Side-chain edits in a nanobody directed at the PqqA binding protein

The target was the PqqA binding protein.

Target sequence: MDPAAIPALPRGVRLHHDRVRGGWVLLAPERAVTLDPIAHAILSEVDGTRSLAEITGILAARYAAPPEQIAADAAGFLQALHARRFLDLSP

Starting nanobody, numbered sequentially along the chain: QVQLVESGGGMVQPGGSLRLSCAASGFTFSKYFMHWVRRAPGKGPEWVSTISPSGYFKSYADSVEGRFTISRDNAKNTLYLQMNSLKPEDTALYYCAKSDEPGFPDGLDYWGQGTQVTVSS

Folding the sequences together gives this model.
């Protein structure tokens, strides 16, 4: 995945806190994906303007972790969401 | 052909420690999120902890945070759960679980047979 790529939630897709079940979901018009805390942490940095490199830097600092390892985990997750059409990537 | 084999369970007094292991085979272990799930007597499954493929993202249920540590050794295809300050409510059958797809933490395709942890005086 290109570190300059900018992930964004597509129209109609949003993060939602499910207070009844105590967790976060990624809501789309016809479906929802339950997010574990790791998935939520990554997605919470997706704002449609930050590149993968910028998201990686934020997460590496928060978790006091090697940026290369954080980049691999974050990129893998975001790429899987993109393949499932829960996420747009630009360019 | 995916296999997950848990071990390291046993009987321990409250306040004690145990280290669970999970030997993984039949898939590229280093590409998957891995989980610990437990089932207490008379209850449904309860998620315990998740670890990212690199091992650097870790998450825990509120009930175990601060007492349990998840880790992995990708060279040995092994997942671990270090359990400290054990309480009677931690008594359960503990399962190692693999996420459904590489790089994605959701879904629980395969579970092991479980290893029993019993905490009682």
């Amino acid at each position: 995945m290109d570190p300059a790529a900018i992930p964004a939630l597509p129209r109609g897709v949003r993060l939602h806190h499910d207070r009844v079940r105590g967790g976060w979901v990624l809501l789309a018009p016809e479906r929802a994906v339950t997010l574990d805390p790791i998935a939520h942490a990554i997605l919470s940095e997706v704002d449609g303007t930050r590149s993968l490199a910028e998201i990686t830097g934020i997460l590496a600092a928060r978790y006091a972790a090697p940026p290369e390892q954080i980049a691999a985990d974050a990129a893998g997750f975001l790429q899987a969401l993109h393949a499932r059409r829960f996420l747009d990537l630009s360019p | 052909q995916v296999q997950l084999v848990e071990s390291g369970g046993g009987m321990v007094q409250p306040g004690g420690s145990l280290r669970l292991s999970c030997a993984a085979s039949g898939f590229t272990f280093s590409k998957y999120f891995m989980h610990w799930v437990r089932r207490a007597p008379g209850k449904g499954p309860e998620w315990v902890s998740t670890i990212s493929p690199s091992g650097y993202f870790k998450s825990y249920a509120d009930s175990v945070e601060g007492r349990f540590t998840i880790s992995r050794d990708n060279a040995k295809n092994t997942l671990y759960l270090q359990m400290n300050s054990l309480k009677p409510e931690d008594t359960a059958l503990y399962y190692c679980a693999k996420s459904d797809e590489p790089g994605f933490p959701d879904g629980l395709d395969y579970w092991g047979q479980g290893t029993q942890v019993t905490v009682s005086s």

Binding was never measured, and every structure and outcome described here is a computed prediction.

1. The F33Y/F57M variant's predicted affinity rose far above that of the starting design. In the binder's CDR1, F33 had rested on target I38, whereas Y33 formed a hydrogen bond to the backbone of target D73. In CDR2, M57 kept the phenylalanine's contacts with target I38, Y63, I70 and D73 but no longer reached I42 or L59. The new hydroxyl and the more pliable methionine may both have helped, although their shares could not be separated. This variant became the parent, the design on which further edits were made.

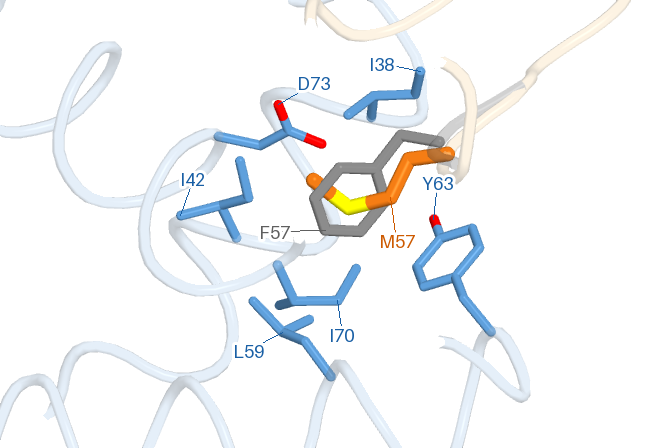
F57M beside target I38, I42, L59, Y63, I70 and D73, with the old side chain gray, the new one orange and target residues blue. Each close-up shows one of several predicted models, with close polar atoms joined by dashes; only those that persist from model to model count as bonds in the text.

2. For I51N/S59R, computed affinity was greatly diminished versus the parent. Binder position 51 only grazed target I38 with either side chain, and R59 lay against target P37 and I38 as the serine had. Elsewhere, binder Y33 lost its hydrogen bond, and T50 and P53 lost contact with target D36 and D73, respectively. These CDR2 edits may therefore have disturbed the seating of their neighbours. Neither was kept.

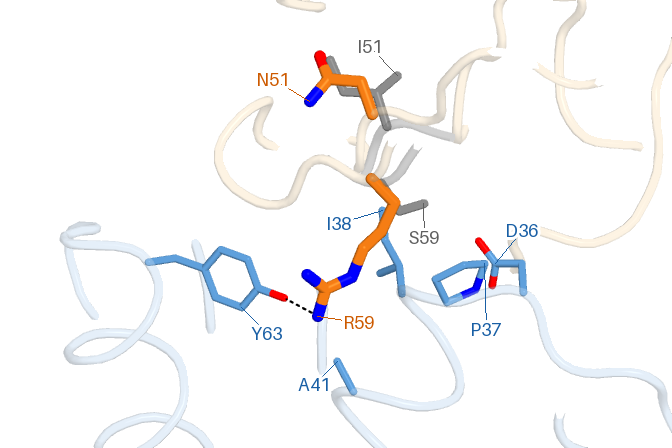
S59R and I51N with target D36, P37, I38, A41 and Y63.

3. Versus the parent, Y56R/S59V was predicted to bind far worse. Binder R56 covered target A65, P66 and Q69 like the tyrosine and added a hydrogen bond to Q69, although binder S54 lost its contact with that glutamine. V59 stayed on target P37 and I38. Such modest changes did not explain so large a loss, and the parent stood.

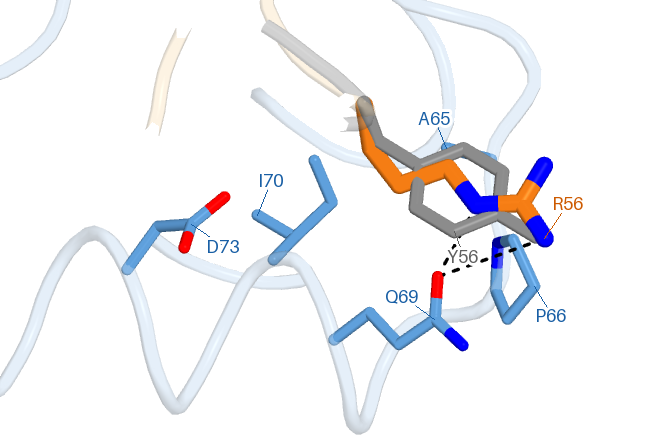
Y56R with target A65, P66, Q69, I70 and D73.

4. The Y56F/P102L variant's modelled affinity stayed about level with the parent's. Binder F56 still lay over target A65, P66 and Q69, suggesting that the tyrosine hydroxyl was dispensable. In CDR3, P102 had only brushed target A80, while L102 reached L81. Binder F104 meanwhile gave up target L81 and R84 and gained L35, so the loop seemed to redistribute its packing without net benefit. The edits were not carried forward.

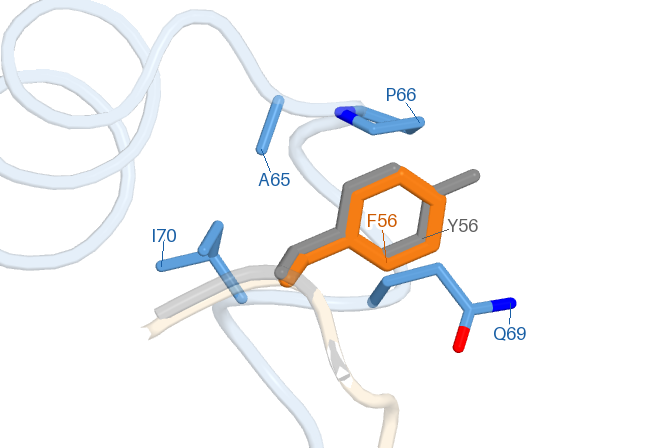
Y56F with target A65, P66, Q69 and I70.

5. With K58R/S59F, predicted affinity was sharply reduced from the parent's. Binder K58 had been marginally in touch with target I38 and Y63, and R58 made no lasting contact. F59 added target Y63 to the serine's P37 and I38, but binder P53 and M57 came away from target D73, and binder T50 from target D36. A bulky ring at 59 may have levered CDR2 out of position. The parent was retained.

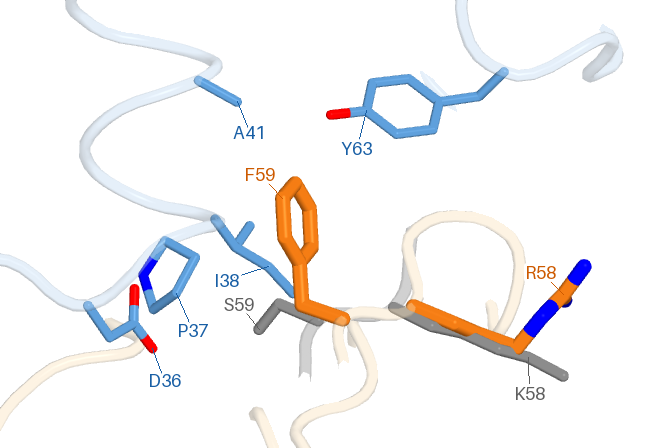
S59F and K58R with target D36, P37, I38, A41 and Y63.

6. Compared with the parent, Y56L/K58L was expected to bind worse. Binder L56 touched target A65 and Q69 but missed P66, and binder S54 lost its packing on Q69. L58 remained as peripheral as the lysine. Aromatic rings stack well on proline, so removing the ring at 56 was a plausible cause, though not an isolated one. Both edits were dropped.

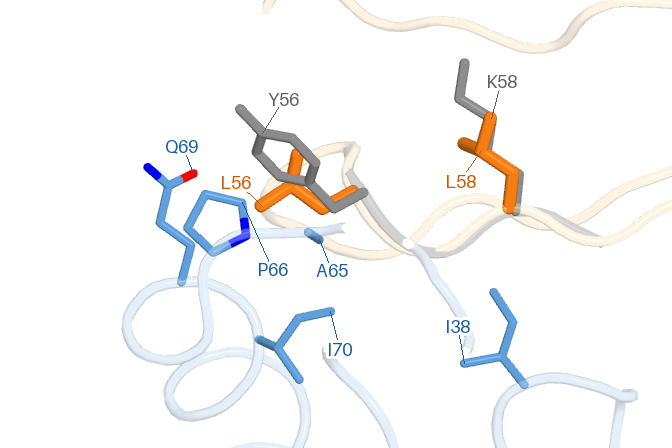
Y56L and K58L with target I38, A65, P66, Q69 and I70.

7. The S54Y/E101W variant's computed affinity remained close to the parent's. Binder Y54 lost the serine's side-chain hydrogen bond to target D73, kept the backbone one, and spread over Q69, A72 and D73. W101 exchanged the glutamate's salt bridge to target R84 for packing on L81, R84 and F86, while binder D100 took over the salt bridge. New packing and a substitute charge partner may have offset the losses. The parent was unchanged.

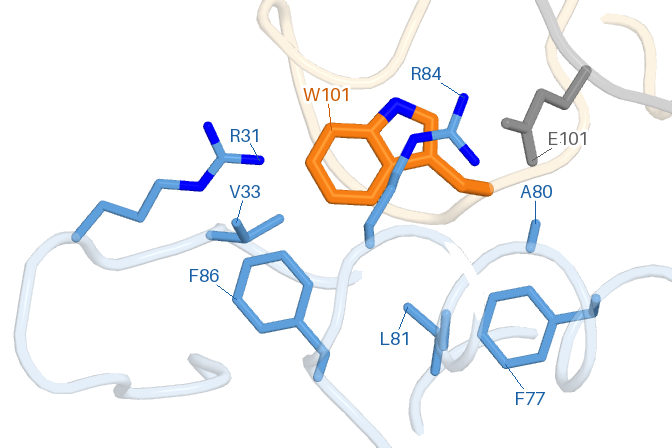
E101W with target residues including L81, R84 and F86, the old binder laid onto the new pose.

8. For S54I/M57W, predicted affinity was far below the parent's. Binder S54 had hydrogen-bonded to target D73, and M57 had fitted among target I38, Y63, I70 and D73. The variant could not be placed reliably on the target, so its contacts were unknown. Loss of the hydroxyl and crowding by tryptophan were possible causes, and the pair was discarded.

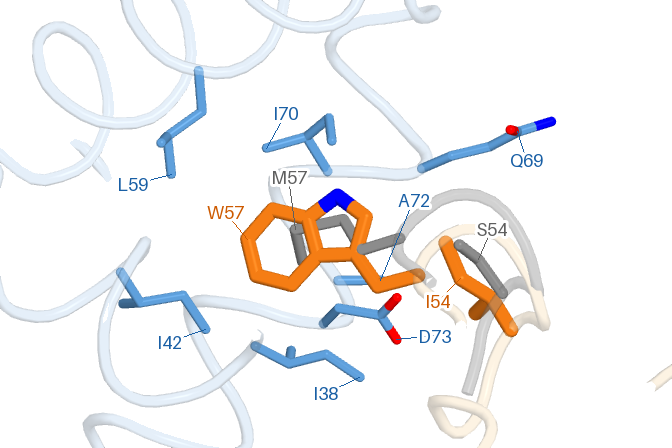
M57W and S54I with target residues including I38, I42, Q69, I70 and D73.

9. Against the parent, I51W/S54N was modelled as binding much worse. The edits put a large ring at binder position 51, which had scarcely met target I38, and an amide in place of a serine bonded to target D73. No dependable binding arrangement emerged, leaving no contacts from which to assign the loss. Neither edit was adopted.

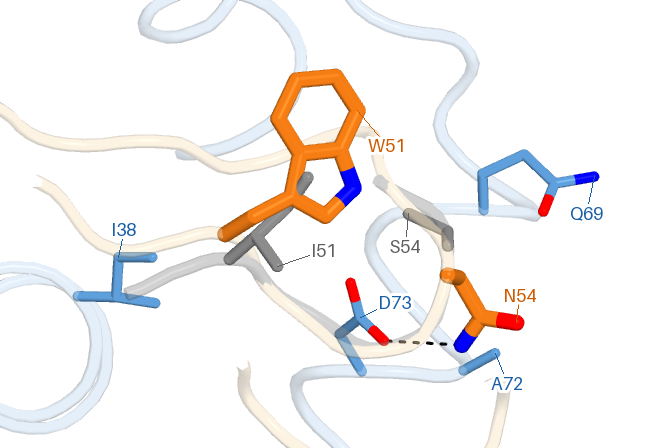
S54N and I51W with target I38, Q69, A72 and D73.

10. The F104L/P105L variant's predicted affinity rose above the parent's. Binder F104 had spanned target V33, F77, A80, L81 and R84, of which L104 kept only V33 and L81. Binder P105 had touched target A39 and F77, whereas L105 lay along T34, L35 and D36 and made a main-chain hydrogen bond with the backbone of T34. Unlike proline, leucine has an amide hydrogen and a freer backbone, which may have let CDR3 pair with the target's strand. This variant became the parent.

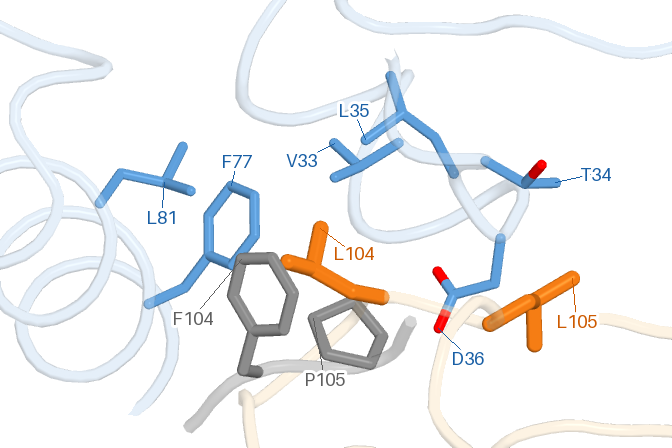
F104L and P105L with target V33, T34, L35, D36, F77 and L81, the old binder laid onto the new pose.

11. With Y33W/L105P, computed affinity was diminished versus the new parent. Binder W33 kept target I38 but lost the tyrosine's contact with F77 and its hydrogen bond to the D73 backbone. The restored P105 had no stable contact, and its position's backbone bond to target T34 was gone. Either missing hydrogen bond could have contributed, and Y33 and L105 stayed.

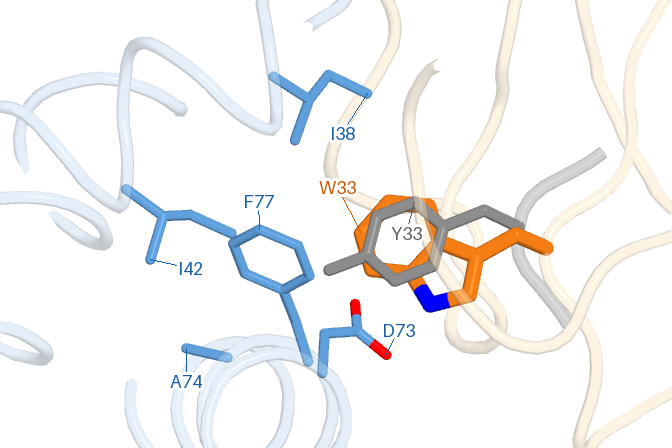
Y33W with target I38, I42, D73, A74 and F77.

12. Versus the parent, S54H/G103D was predicted to bind worse. Binder H54 preserved the hydrogen bonding to target D73 and added a bond to Q69. Binder G103, however, had been bonded backbone to backbone with target D36, and D103 merely skimmed T34. The aspartate may have been repelled by D36 or unable to adopt the glycine's conformation. The edits were set aside.

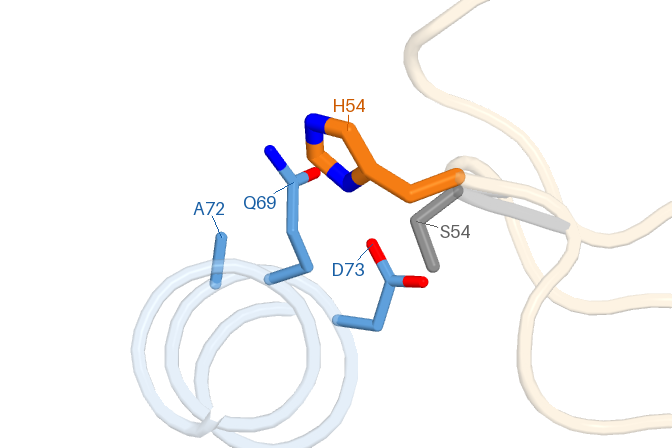
S54H with target Q69, A72 and D73.

13. The G103W/D106I variant's expected affinity stayed roughly level with the parent's. Binder W103 gave up the backbone bond to target D36 and settled on A72, D73 and G76. I106 kept target V33 but lost the aspartate's hydrogen bonds to T34. Added packing, including binder W47 on target D36 and binder L104 on target R84, apparently compensated, so neither G103 nor D106 was indispensable. The parent remained in place.

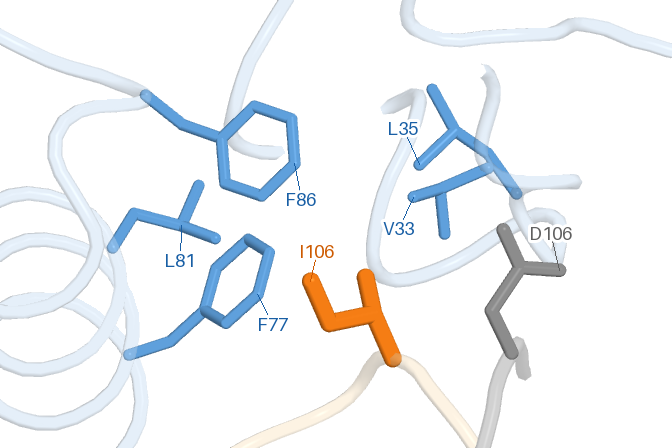
D106I with target V33, L35, F77, L81 and F86, the old binder laid onto the new pose.

14. For S52K/M57T, modelled affinity was greatly reduced from the parent's. Binder S52 had hydrogen-bonded to target D73, next to the patch occupied by binder M57. The variant had no trustworthy placement on the target. Although lysine complements aspartate in charge, it may have been too long for this site, and threonine too short to replace methionine. Neither was kept.

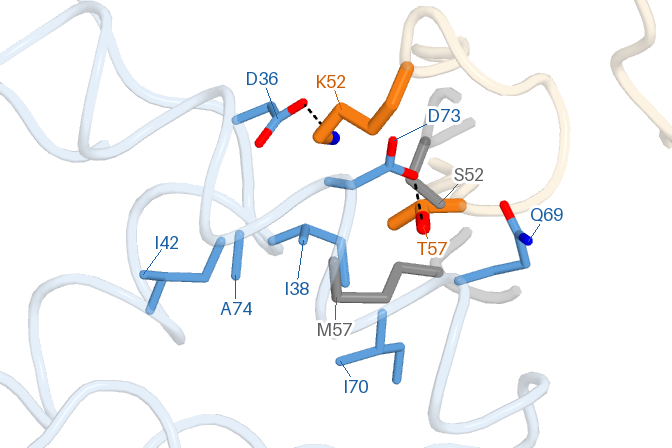
M57T and S52K with target residues including D36, I38, I70 and D73.

15. Relative to the parent, S52R/S59I was predicted to bind far worse. Large side chains replaced the binder serines that had met target D73 and target P37 and I38, respectively. The complex was again too uncertain for contacts to be read. Crowding at either position was a reasonable but untested explanation, and both serines were retained.

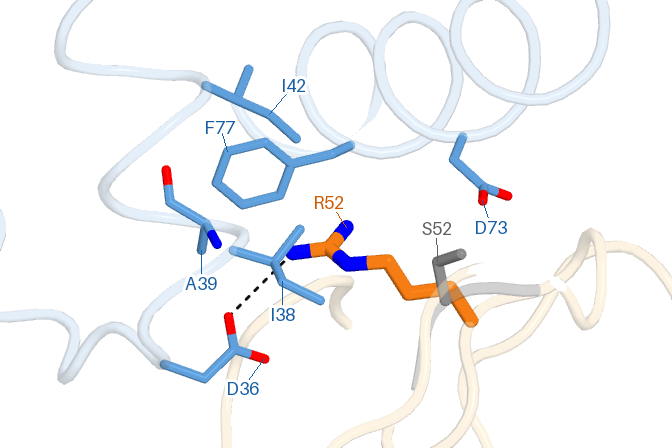
S52R with target D36, I38, A39, I42, D73 and F77.

16. The Y56D/S59I variant's computed affinity sank far below the parent's. Binder D56 held target A65 and Q69 but lost P66, and it brought a negative charge into a loop facing target D73. I59 added target Y63 to P37 and I38. As with F59, that extra reach accompanied a large loss, consistent with a preference for a small residue at 59. The parent stood.

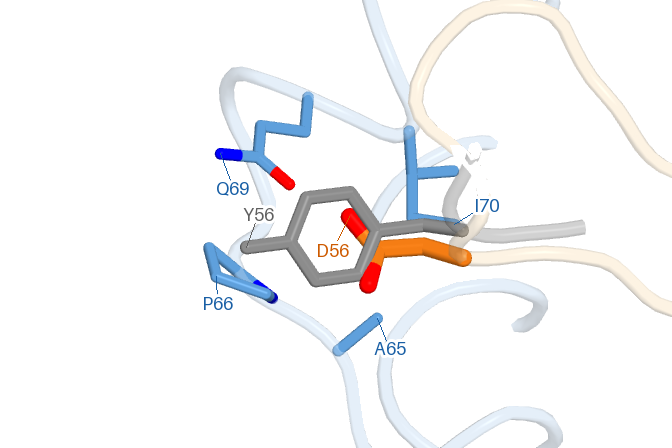
Y56D with target A65, P66, Q69 and I70.

17. With L105K/D106W, predicted affinity was lower than the parent's. Binder K105 formed a salt bridge with target D36 and touched A39 and F77, while W106 covered target V33, L81, R84 and F86. Both positions lost their hydrogen bonds to target T34. The new charge pair and broader packing seemingly did not repay the loss of pairing with the strand, and the edits were dropped.

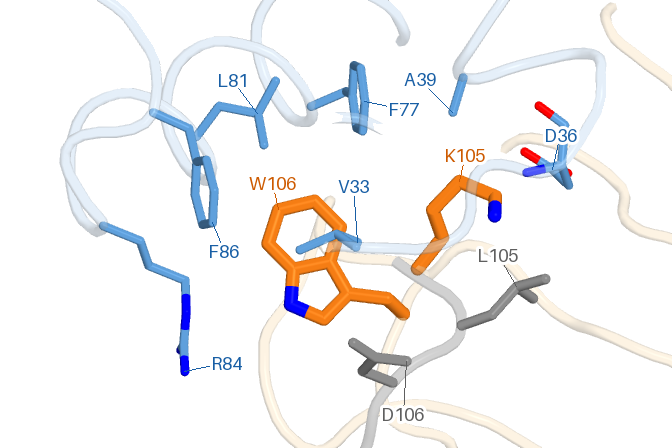
D106W and L105K with target V33, D36, A39, F77, L81, R84 and F86, the old binder laid onto the new pose.

18. Versus the parent, S52L/M57V was expected to bind much worse. Binder L52 touched target I38 and D73 but could not supply the serine's hydrogen bond. V57 kept target I38, Y63 and I70 and fell short of D73. Binder Y33 and P53 also lost their hold on that aspartate, so the decline probably reflected a general loosening around it. The parent was kept.

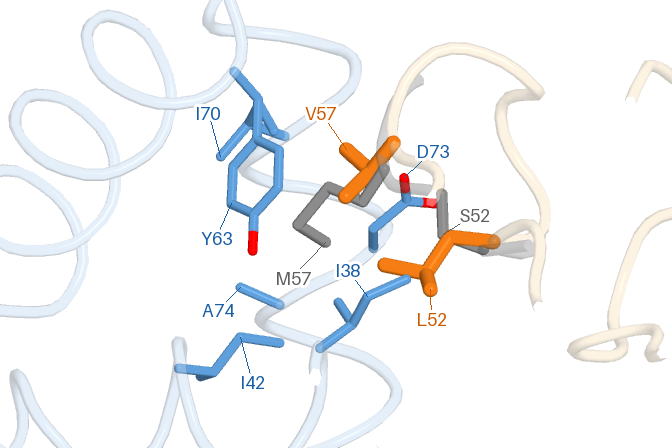
M57V and S52L with target I38, I42, Y63, I70, D73 and A74.

19. The Y56I/M57W variant's predicted affinity fell far below the parent's. Binder I56 retained only target Q69, leaving A65 and P66. W57 reached target I42 and L59, as the original phenylalanine had, but lost D73. Filling more of this hydrophobic patch apparently could not make up for the lost contacts, and neither edit was carried forward.

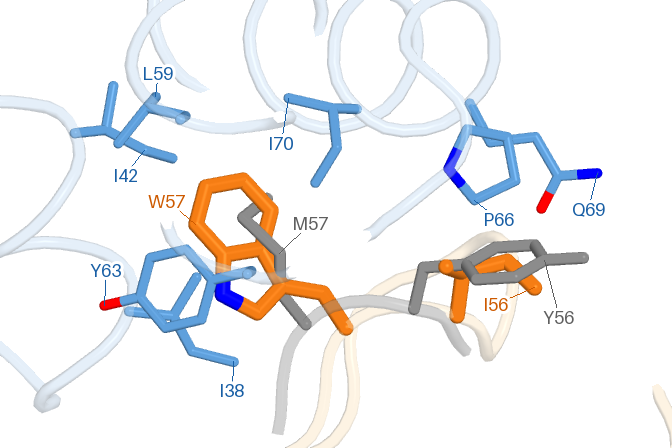
M57W and Y56I with target I38, I42, L59, Y63, P66, Q69 and I70.

The best design overall came from trial 10 and carried F33Y/F57M/F104L/P105L. It was predicted to bind far better than the starting nanobody, and its interface was modelled with confidence.

Final sequence: QVQLVESGGGMVQPGGSLRLSCAASGFTFSKYYMHWVRRAPGKGPEWVSTISPSGYMKSYADSVEGRFTISRDNAKNTLYLQMNSLKPEDTALYYCAKSDEPGLLDGLDYWGQGTQVTVSS

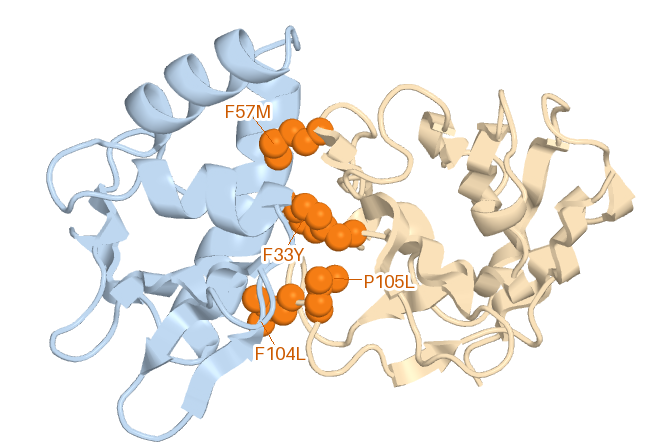
The whole final complex, with the target pale blue, the binder pale orange and side chains that differ from the start as orange spheres.

The predictions favoured a binder that surrounded target D73 with hydroxyl groups, from Y33 to its backbone and from S52 and S54 in CDR2. Beside these, they favoured an aromatic ring at binder position 56 over target P66, a flexible methionine at 57 against target I38, Y63 and I70, and a small serine at 59 against target P37 and I38. In CDR3, they favoured leucines at 104 and 105, the first on target V33 and L81 and the second pairing its backbone with target T34. Binder E101, G103 and D106 added polar contacts, but could be exchanged without clear change when other interactions took their place.

Because the edits came in pairs, these single-position preferences remained inferences. Within that limit, the predictions argued against larger residues at binder positions 52 and 59, non-aromatic residues at 56, tryptophan or short branched side chains at 57, and proline or lysine at 105. Extra packing or a new salt bridge was not in itself enough to raise predicted affinity.